Mutating a nanobody against a PEP-utilising enzyme mobile domain

The target is a PEP-utilising enzyme mobile domain-containing protein from the Terrabacteria group.

Target sequence: MPVRAEQQTGNTIKGLGASPGRVTATARVLRGPEDFGQMKQGDVLVAAITTPAWTPLFALAAAVVTDVGGPLSHSSIVAREYGVPAVLGTGVATHRIHSGDVITVDGSGGVVTLP

Starting nanobody, numbered sequentially along the chain: QVQLQESGGGLVMTGGSLRLSCAVSGRTSSVLLMAWFRQAPGKEREFVSGMLWDVNVTYSADSVKDRFTISRDKTKNTVYLQMNSLKPEDTAVYYCAAGTPEGYVRMDDEDTYDYWGQGTQVTVSS

Predicted starting complex, target first:
Amino acid sequence: MPVRAEQQTGNTIKGLGASPGRVTATARVLRGPEDFGQMKQGDVLVAAITTPAWTPLFALAAAVVTDVGGPLSHSSIVAREYGVPAVLGTGVATHRIHSGDVITVDGSGGVVTLP
Amino acid sequence: QVQLQESGGGLVMTGGSLRLSCAVSGRTSSVLLMAWFRQAPGKEREFVSGMLWDVNVTYSADSVKDRFTISRDKTKNTVYLQMNSLKPEDTAVYYCAAGTPEGYVRMDDEDTYDYWGQGTQVTVSS
């Protein structure tokens, strides 16, 4: 099995810069609706993929990072509409980032910097 | 137009409990956020607890986070504040507030909220 981590090694994760902006905040990795209660105001929302049920969380998210997502994905559309920085389609975000990590999301450059 | 009506305030002894209710009416489908604020005599109004309407995500001020719980019943269009282990410093007028933001906001910022109730008095005696 090829290891995508070879392109994602070091303290950065690359993805699609879907919505511009740069922010440093605490990451919250949510696996699904059962985890929504863990989200805190101003967290970076980290998820495998988002769907319309996730939309209310974007009002509280300082940034959004996903494993899966392209320019027309739910995450991309909502992040741009809400003006929230977003790096999507990283392939590895939910596995490399842990809840409580302080990370920097550069939605303009498509880069997430880990601690 | 969203209208908010608080109820459930009153006099309670230190260590006691109260549950405040806030009935939400009007264009309730536009409401994204609900919150409770309070104002003690001679002080600025301060954030107590807030939540997203559509999902159960809550946030409370540090001074109350272990004692107060915000919740809602979507079928009754009602938001609650369960207040336990009450202290004299909790004495205040409590206000329900509703927000309809179209982007990123702070739950604890008064400017996030477009609609406010008239308030209900909570008095905690020794």

All structures and outcomes here come from computation, and none has been measured in an experiment.

Problem 1. In the nanobody's CDR2 loop, Leu52 rests against target Pro56 and Leu60, and Val55 against target Phe36 and Pro56. What does p.Leu52Phe/p.Val55Gly do?

Solution. It scores far below the starting design, which remains the incumbent, or best design so far. No reliable complex emerges. Phenylalanine may crowd this hydrophobic patch while glycine leaves part of it uncovered.

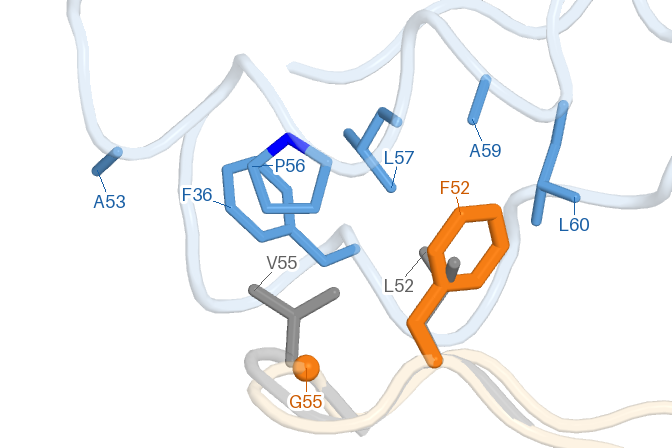
Mutations p.Leu52Phe/p.Val55Gly overlaid on the earlier pose near target Phe36, Pro56 and Leu60, with old side chains gray, new ones orange and target residues blue. Each close-up shows one of several predicted models, with close polar atoms joined by dashes; the discussion ignores those that don't recur across predictions.

Problem 2. Glu102 in the binder's CDR3 only grazes target Glu81 and Tyr82. How does p.Glu102Pro fare?

Solution. The mutation is predicted to weaken binding greatly, and the nanobody's placement becomes uncertain. Such faint contacts do not explain the loss.

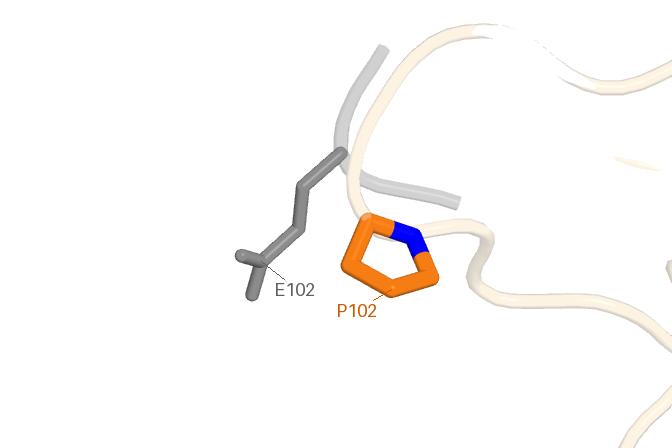
Mutation p.Glu102Pro on the earlier pose, with no target residue close enough to draw.

Problem 3. Binder Tyr104 lies against target Leu60, Ala61 and Ala62, and binder Arg106 against target Gln41, while nearby Asp108 has no steady partner. What follows from p.Tyr104Val/p.Arg106Tyr/p.Asp108Thr?

Solution. The variant is far inferior by the score and has no dependable binding geometry. Valine may be too short to replace the ring, though any of these CDR3 mutations could be responsible.

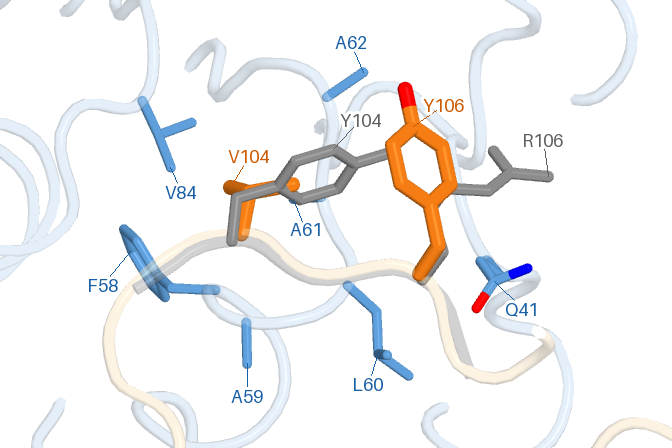
Mutations p.Tyr104Val/p.Arg106Tyr on the earlier pose, beside target Gln41, Leu60, Ala61 and Ala62.

Problem 4. Binder Val105 forms a backbone-to-backbone hydrogen bond with Ala59 in a target helix. Does p.Val105Ile, which adds a single carbon, matter?

Solution. It is predicted to bind much more weakly, and the complex cannot be modelled with confidence. The close approach of the backbones may leave little room for a larger side chain.

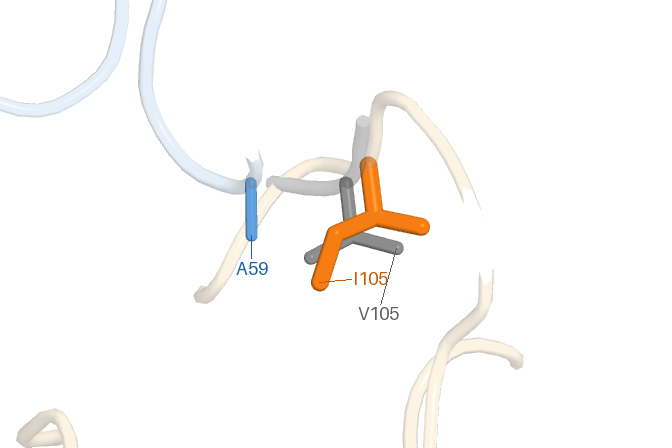
Mutation p.Val105Ile beside target Ala59.

Problem 5. Binder Asp108 makes no lasting contact with the target. What happens with p.Asp108Glu?

Solution. This variant scores above the incumbent and replaces it. Glu108 hydrogen-bonds to Gln41 in a target loop, although binder Val55 loses contact with target Pro56. The charge is unchanged, so the gain probably comes from glutamate's longer reach.

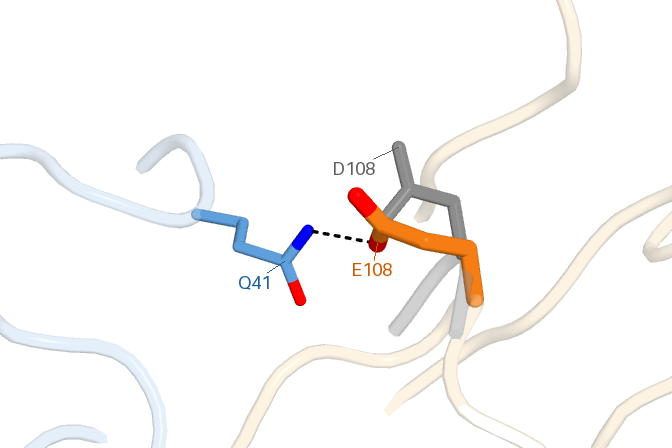
Mutation p.Asp108Glu beside target Gln41.

Problem 6. Binder Leu52 now sits against target Pro56, Leu57 and Leu60. Binder Asp54 brushes that same proline, and binder Arg106 leans on target Gln41. What does p.Leu52Tyr/p.Asp54Glu/p.Arg106Leu bring?

Solution. Predicted binding weakens sharply, with no trustworthy placement. As in the first trial, a ring at position 52 may fit poorly against the helix, but neither trial isolates it.

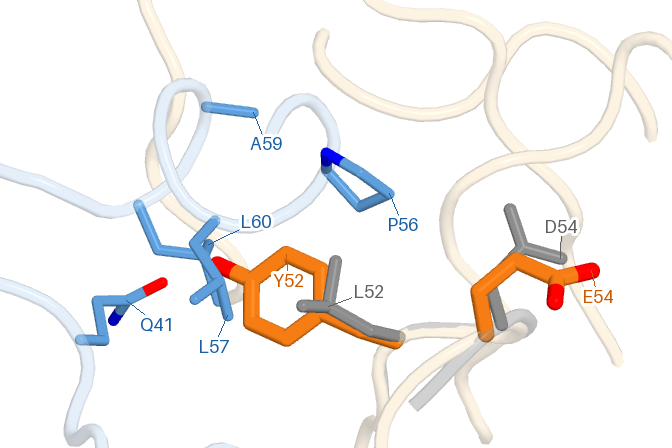
Mutations p.Leu52Tyr/p.Asp54Glu on the earlier pose, near target Pro56, Leu57 and Leu60.

Problem 7. Binder Asn56 lightly meets target Gly37, and binder Gly103 skims target Ala59 and Tyr82. How does p.Asn56Leu/p.Gly103Ser compare?

Solution. It scores far below the incumbent, and its binding mode is unresolved. The slight contacts offer no explanation, though CDR3 might need glycine's backbone freedom.

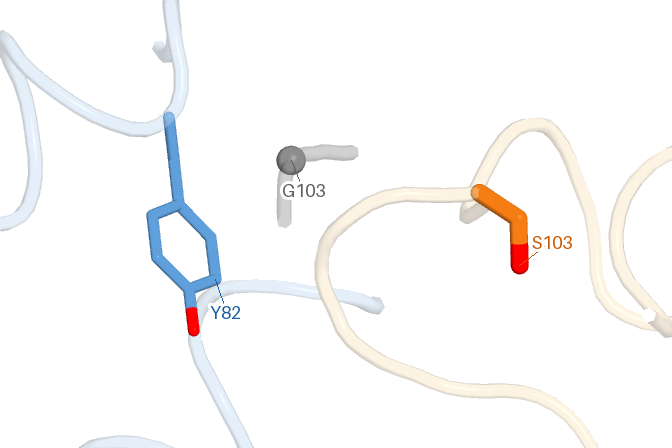
Mutation p.Gly103Ser on the earlier pose, near target Tyr82.

Problem 8. Leu32 in CDR1 has no steady contact in the incumbent. Binder Glu102 grazes target Glu81 and Tyr82, and binder Tyr104 covers target Leu60, Ala61 and Ala62. What comes of p.Leu32Phe/p.Glu102Pro/p.Tyr104Lys?

Solution. The combination is predicted to strengthen binding, and all three mutations are carried forward. Phe32 settles against target Pro56 and Ala59. Pro102 just reaches target Tyr82, and Lys104 loosely meets target Ala59, Ala61, Ala62, Tyr82 and Val84. The new ring's hydrophobic contact may help, but its share cannot be separated. Pro102 was very costly alone, so its effect seems to depend on context.

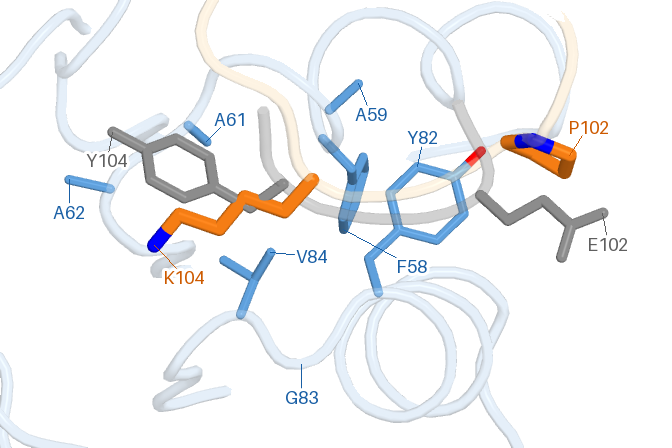
Mutations p.Glu102Pro/p.Tyr104Lys near target Ala59, Ala61, Tyr82 and Val84.

Problem 9. Binder Val105 keeps its backbone bond to target Ala59. Binder Met107 hydrogen-bonds through its backbone to target Gln41 and nestles against that residue and target Leu60. What is the effect of p.Val105Ile/p.Met107Leu?

Solution. The pair is far inferior by the score, yielding no credible complex. Both swaps preserve hydrophobic character, which suggests that shape matters in this stretch.

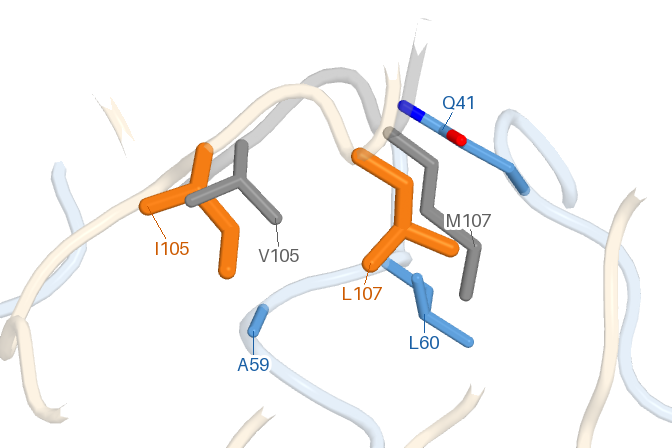
Mutations p.Val105Ile/p.Met107Leu with target Gln41, Ala59 and Leu60.

Problem 10. Binder Phe32 rests on target Pro56 and Ala59, while binder Asp54 hardly reaches that proline. How does p.Phe32Tyr/p.Asp54Tyr perform?

Solution. It is predicted to bind far more weakly. Tyr32 only brushes target Thr55 and Tyr82, and Tyr54 finds no steady partner. The added hydroxyl at position 32 may suit the nonpolar helix surface poorly, although Tyr54 could also contribute.

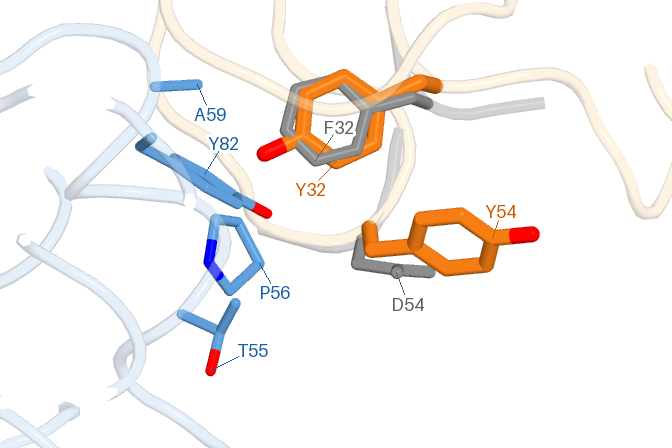
Mutations p.Phe32Tyr/p.Asp54Tyr with target Thr55, Pro56, Ala59 and Tyr82.

Problem 11. In CDR2, Leu52 contacts target Pro56 and Leu60, and Val57 also meets target Leu60. What does p.Leu52Ile/p.Val57Ser do?

Solution. The variant scores far below the incumbent and cannot be placed reliably. Isoleucine branches closer to the backbone and serine is small and polar, so either might disturb the hydrophobic cover over target Leu60.

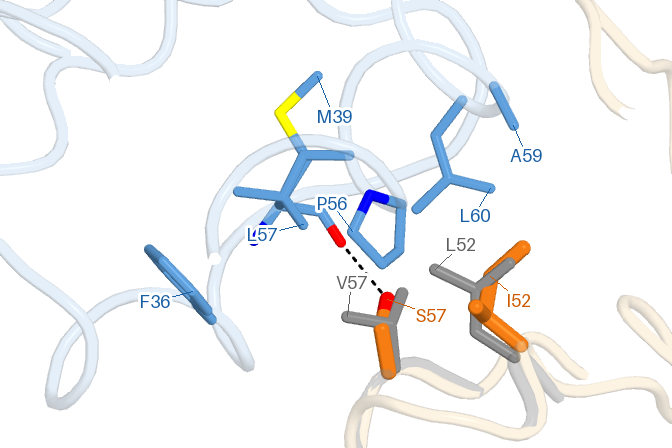
Mutations p.Leu52Ile/p.Val57Ser near target Phe36, Met39, Pro56 and Leu60.

Problem 12. Binder Pro102 and Gly103 both skim target Tyr82, and the glycine also grazes target Ala59. What about p.Pro102Tyr/p.Gly103Ala?

Solution. By the score, it is inferior to the incumbent. The same faint contacts persist and do not account for the drop. A change in the loop's preferred shape is one possibility.

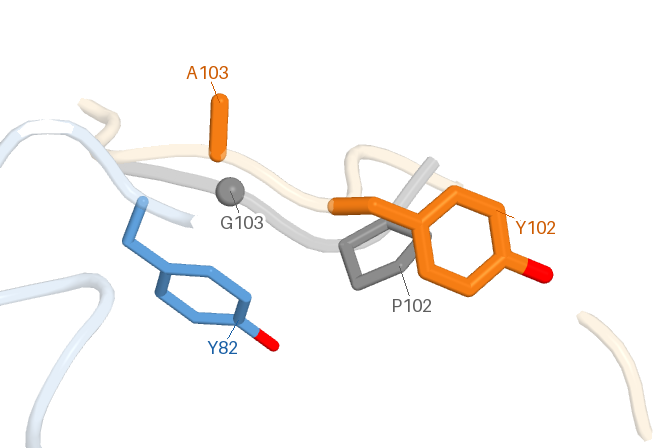
Mutations p.Pro102Tyr/p.Gly103Ala beside target Tyr82.

Problem 13. Binder Tyr59 just reaches target Gln41, and binder Lys104 sits loosely among target Ala59, Ala61, Ala62, Tyr82 and Val84. How does p.Tyr59Leu/p.Lys104Asn fare?

Solution. It is predicted to bind more tightly, and both mutations join the incumbent. Binder Leu59 still only grazes target Gln41. Asn104, however, hydrogen-bonds to the backbone of target Phe58, Ala59 and Ala61 and rests against target Val84. A short amide can both donate and accept hydrogen bonds, which suits the backbone groups exposed where a helix gives way to a loop. That is the likelier source of the gain, though Leu59 may contribute.

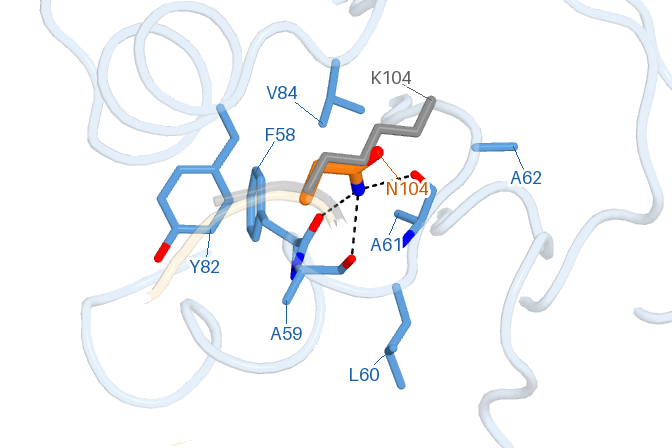
Mutation p.Lys104Asn with target Phe58, Ala59, Ala61 and Val84.

Problem 14. Now next to Asn104, binder Val105 still bonds to the backbone of target Ala59. What does p.Val105Ile do in this setting?

Solution. Again it is predicted to weaken binding severely, leaving the complex ill defined. The same result with different neighbours points to a tight constraint on size or shape.

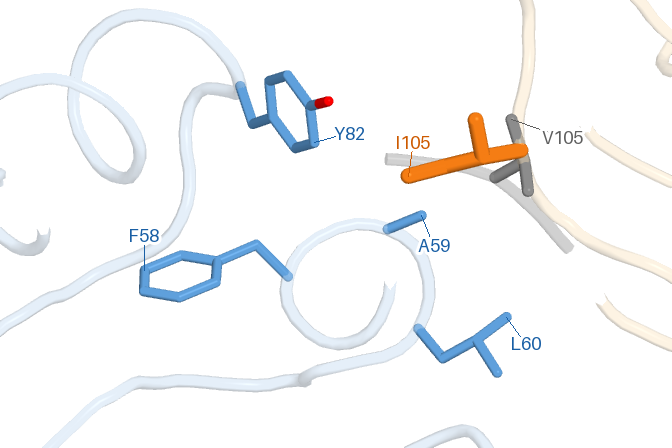
Mutation p.Val105Ile on the earlier pose, near target Phe58, Ala59, Leu60 and Tyr82.

Problem 15. Binder Val105 holds target Ala59, and binder Met107 engages target Gln41 and Leu60. How does p.Val105Ile/p.Met107Leu compare with the present incumbent?

Solution. It scores far below, with no convincing arrangement of the two proteins. Ile105 alone could be enough to explain this.

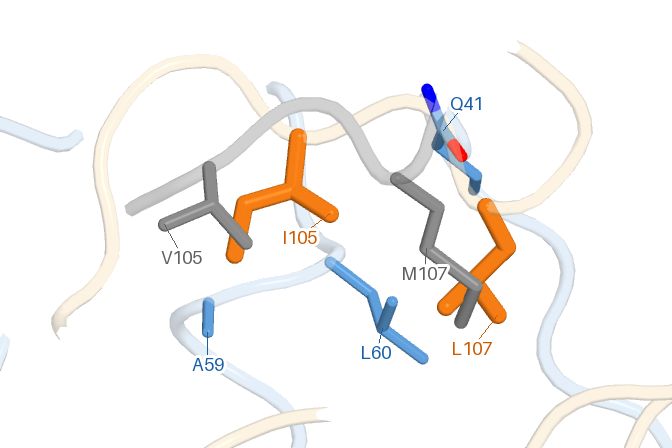
Mutations p.Val105Ile/p.Met107Leu beside target Gln41, Ala59 and Leu60.

Problem 16. Binder Met107 lies against target Gln41 and Leu60, its backbone bonded to the glutamine. What does p.Met107Leu do by itself?

Solution. Much weaker binding is predicted, and the nanobody's position is uncertain. Branched leucine may be unable to follow the surface as the longer, flexible methionine does.

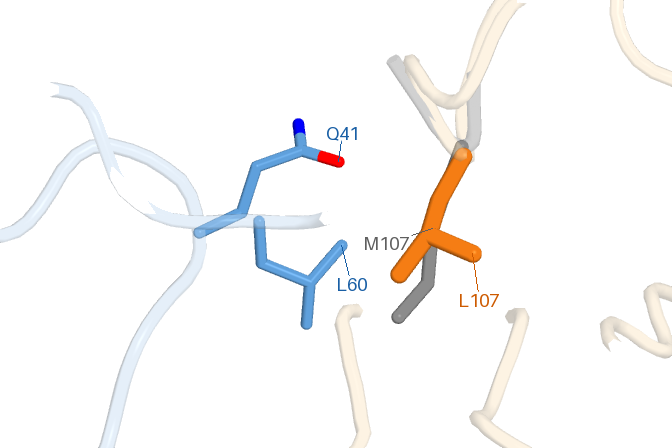
Mutation p.Met107Leu on the earlier pose, near target Gln41 and Leu60.

Problem 17. Binder Asn104 bonds to the backbone of target Phe58, Ala59 and Ala61 and touches target Val84, while binder Met107 meets target Gln41 and Leu60. What results from p.Asn104Lys/p.Met107Leu?

Solution. The variant is inferior by the score, so the incumbent stays. Lys104 trades the hydrogen bonds for glancing contacts. Leu107 keeps the backbone bond to target Gln41 and the contact with target Leu60, but no longer lies snugly against the glutamine. Both losses probably count, though they do not explain why the drop is smaller than with Leu107 alone.

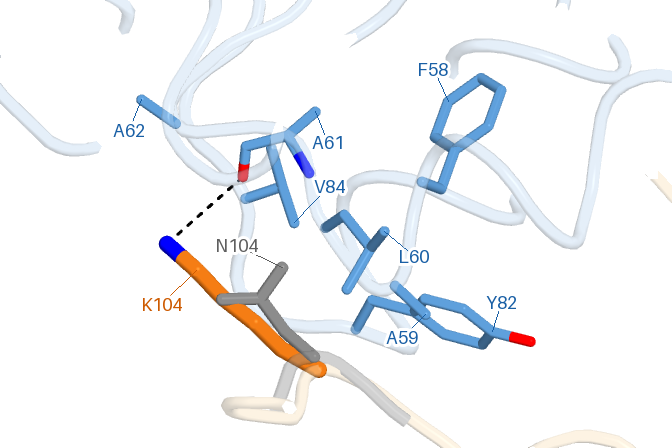
Mutation p.Asn104Lys with target Phe58, Ala59, Ala61 and Val84.

The best design overall comes from trial 13 and carries p.Leu32Phe/p.Tyr59Leu/p.Glu102Pro/p.Tyr104Asn/p.Asp108Glu. It scores far above the starting nanobody, and its interface is predicted with moderate confidence.

Final sequence: QVQLQESGGGLVMTGGSLRLSCAVSGRTSSVFLMAWFRQAPGKEREFVSGMLWDVNVTLSADSVKDRFTISRDKTKNTVYLQMNSLKPEDTAVYYCAAGTPPGNVRMEDEDTYDYWGQGTQVTVSS

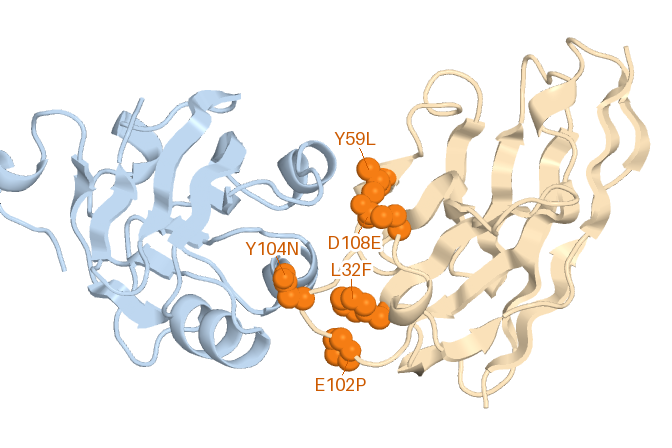
The whole final complex, with the target pale blue, the binder pale orange and side chains that differ from the start as orange spheres.

Against this target, the predictions favor nonpolar cover over the helix from Pro56 to Leu60 and the surface beside it. Binder Phe32 meets target Ala59, while the compact aliphatic Leu52, Val55 and Val57 of CDR2 together cover target Phe36, Met39, Pro56 and Leu60.

In CDR3, they favor well-placed hydrogen bonds and closely fitted side chains. That means a short amide at 104 for the backbone at the end of the target helix, valine at 105 where the backbones pair, flexible methionine at 107, and an acid at 108 long enough to reach target Gln41, on which binder Arg106 also rests.

The clearest things to avoid are isoleucine at binder position 105 and leucine at 107, each predicted to be very costly alone despite looking conservative. Rings or isoleucine at 52, glycine at 55, serine at 57, tyrosine at 32 and replacements for Gly103 are also disfavored, though less certainly, because each appears only alongside other mutations.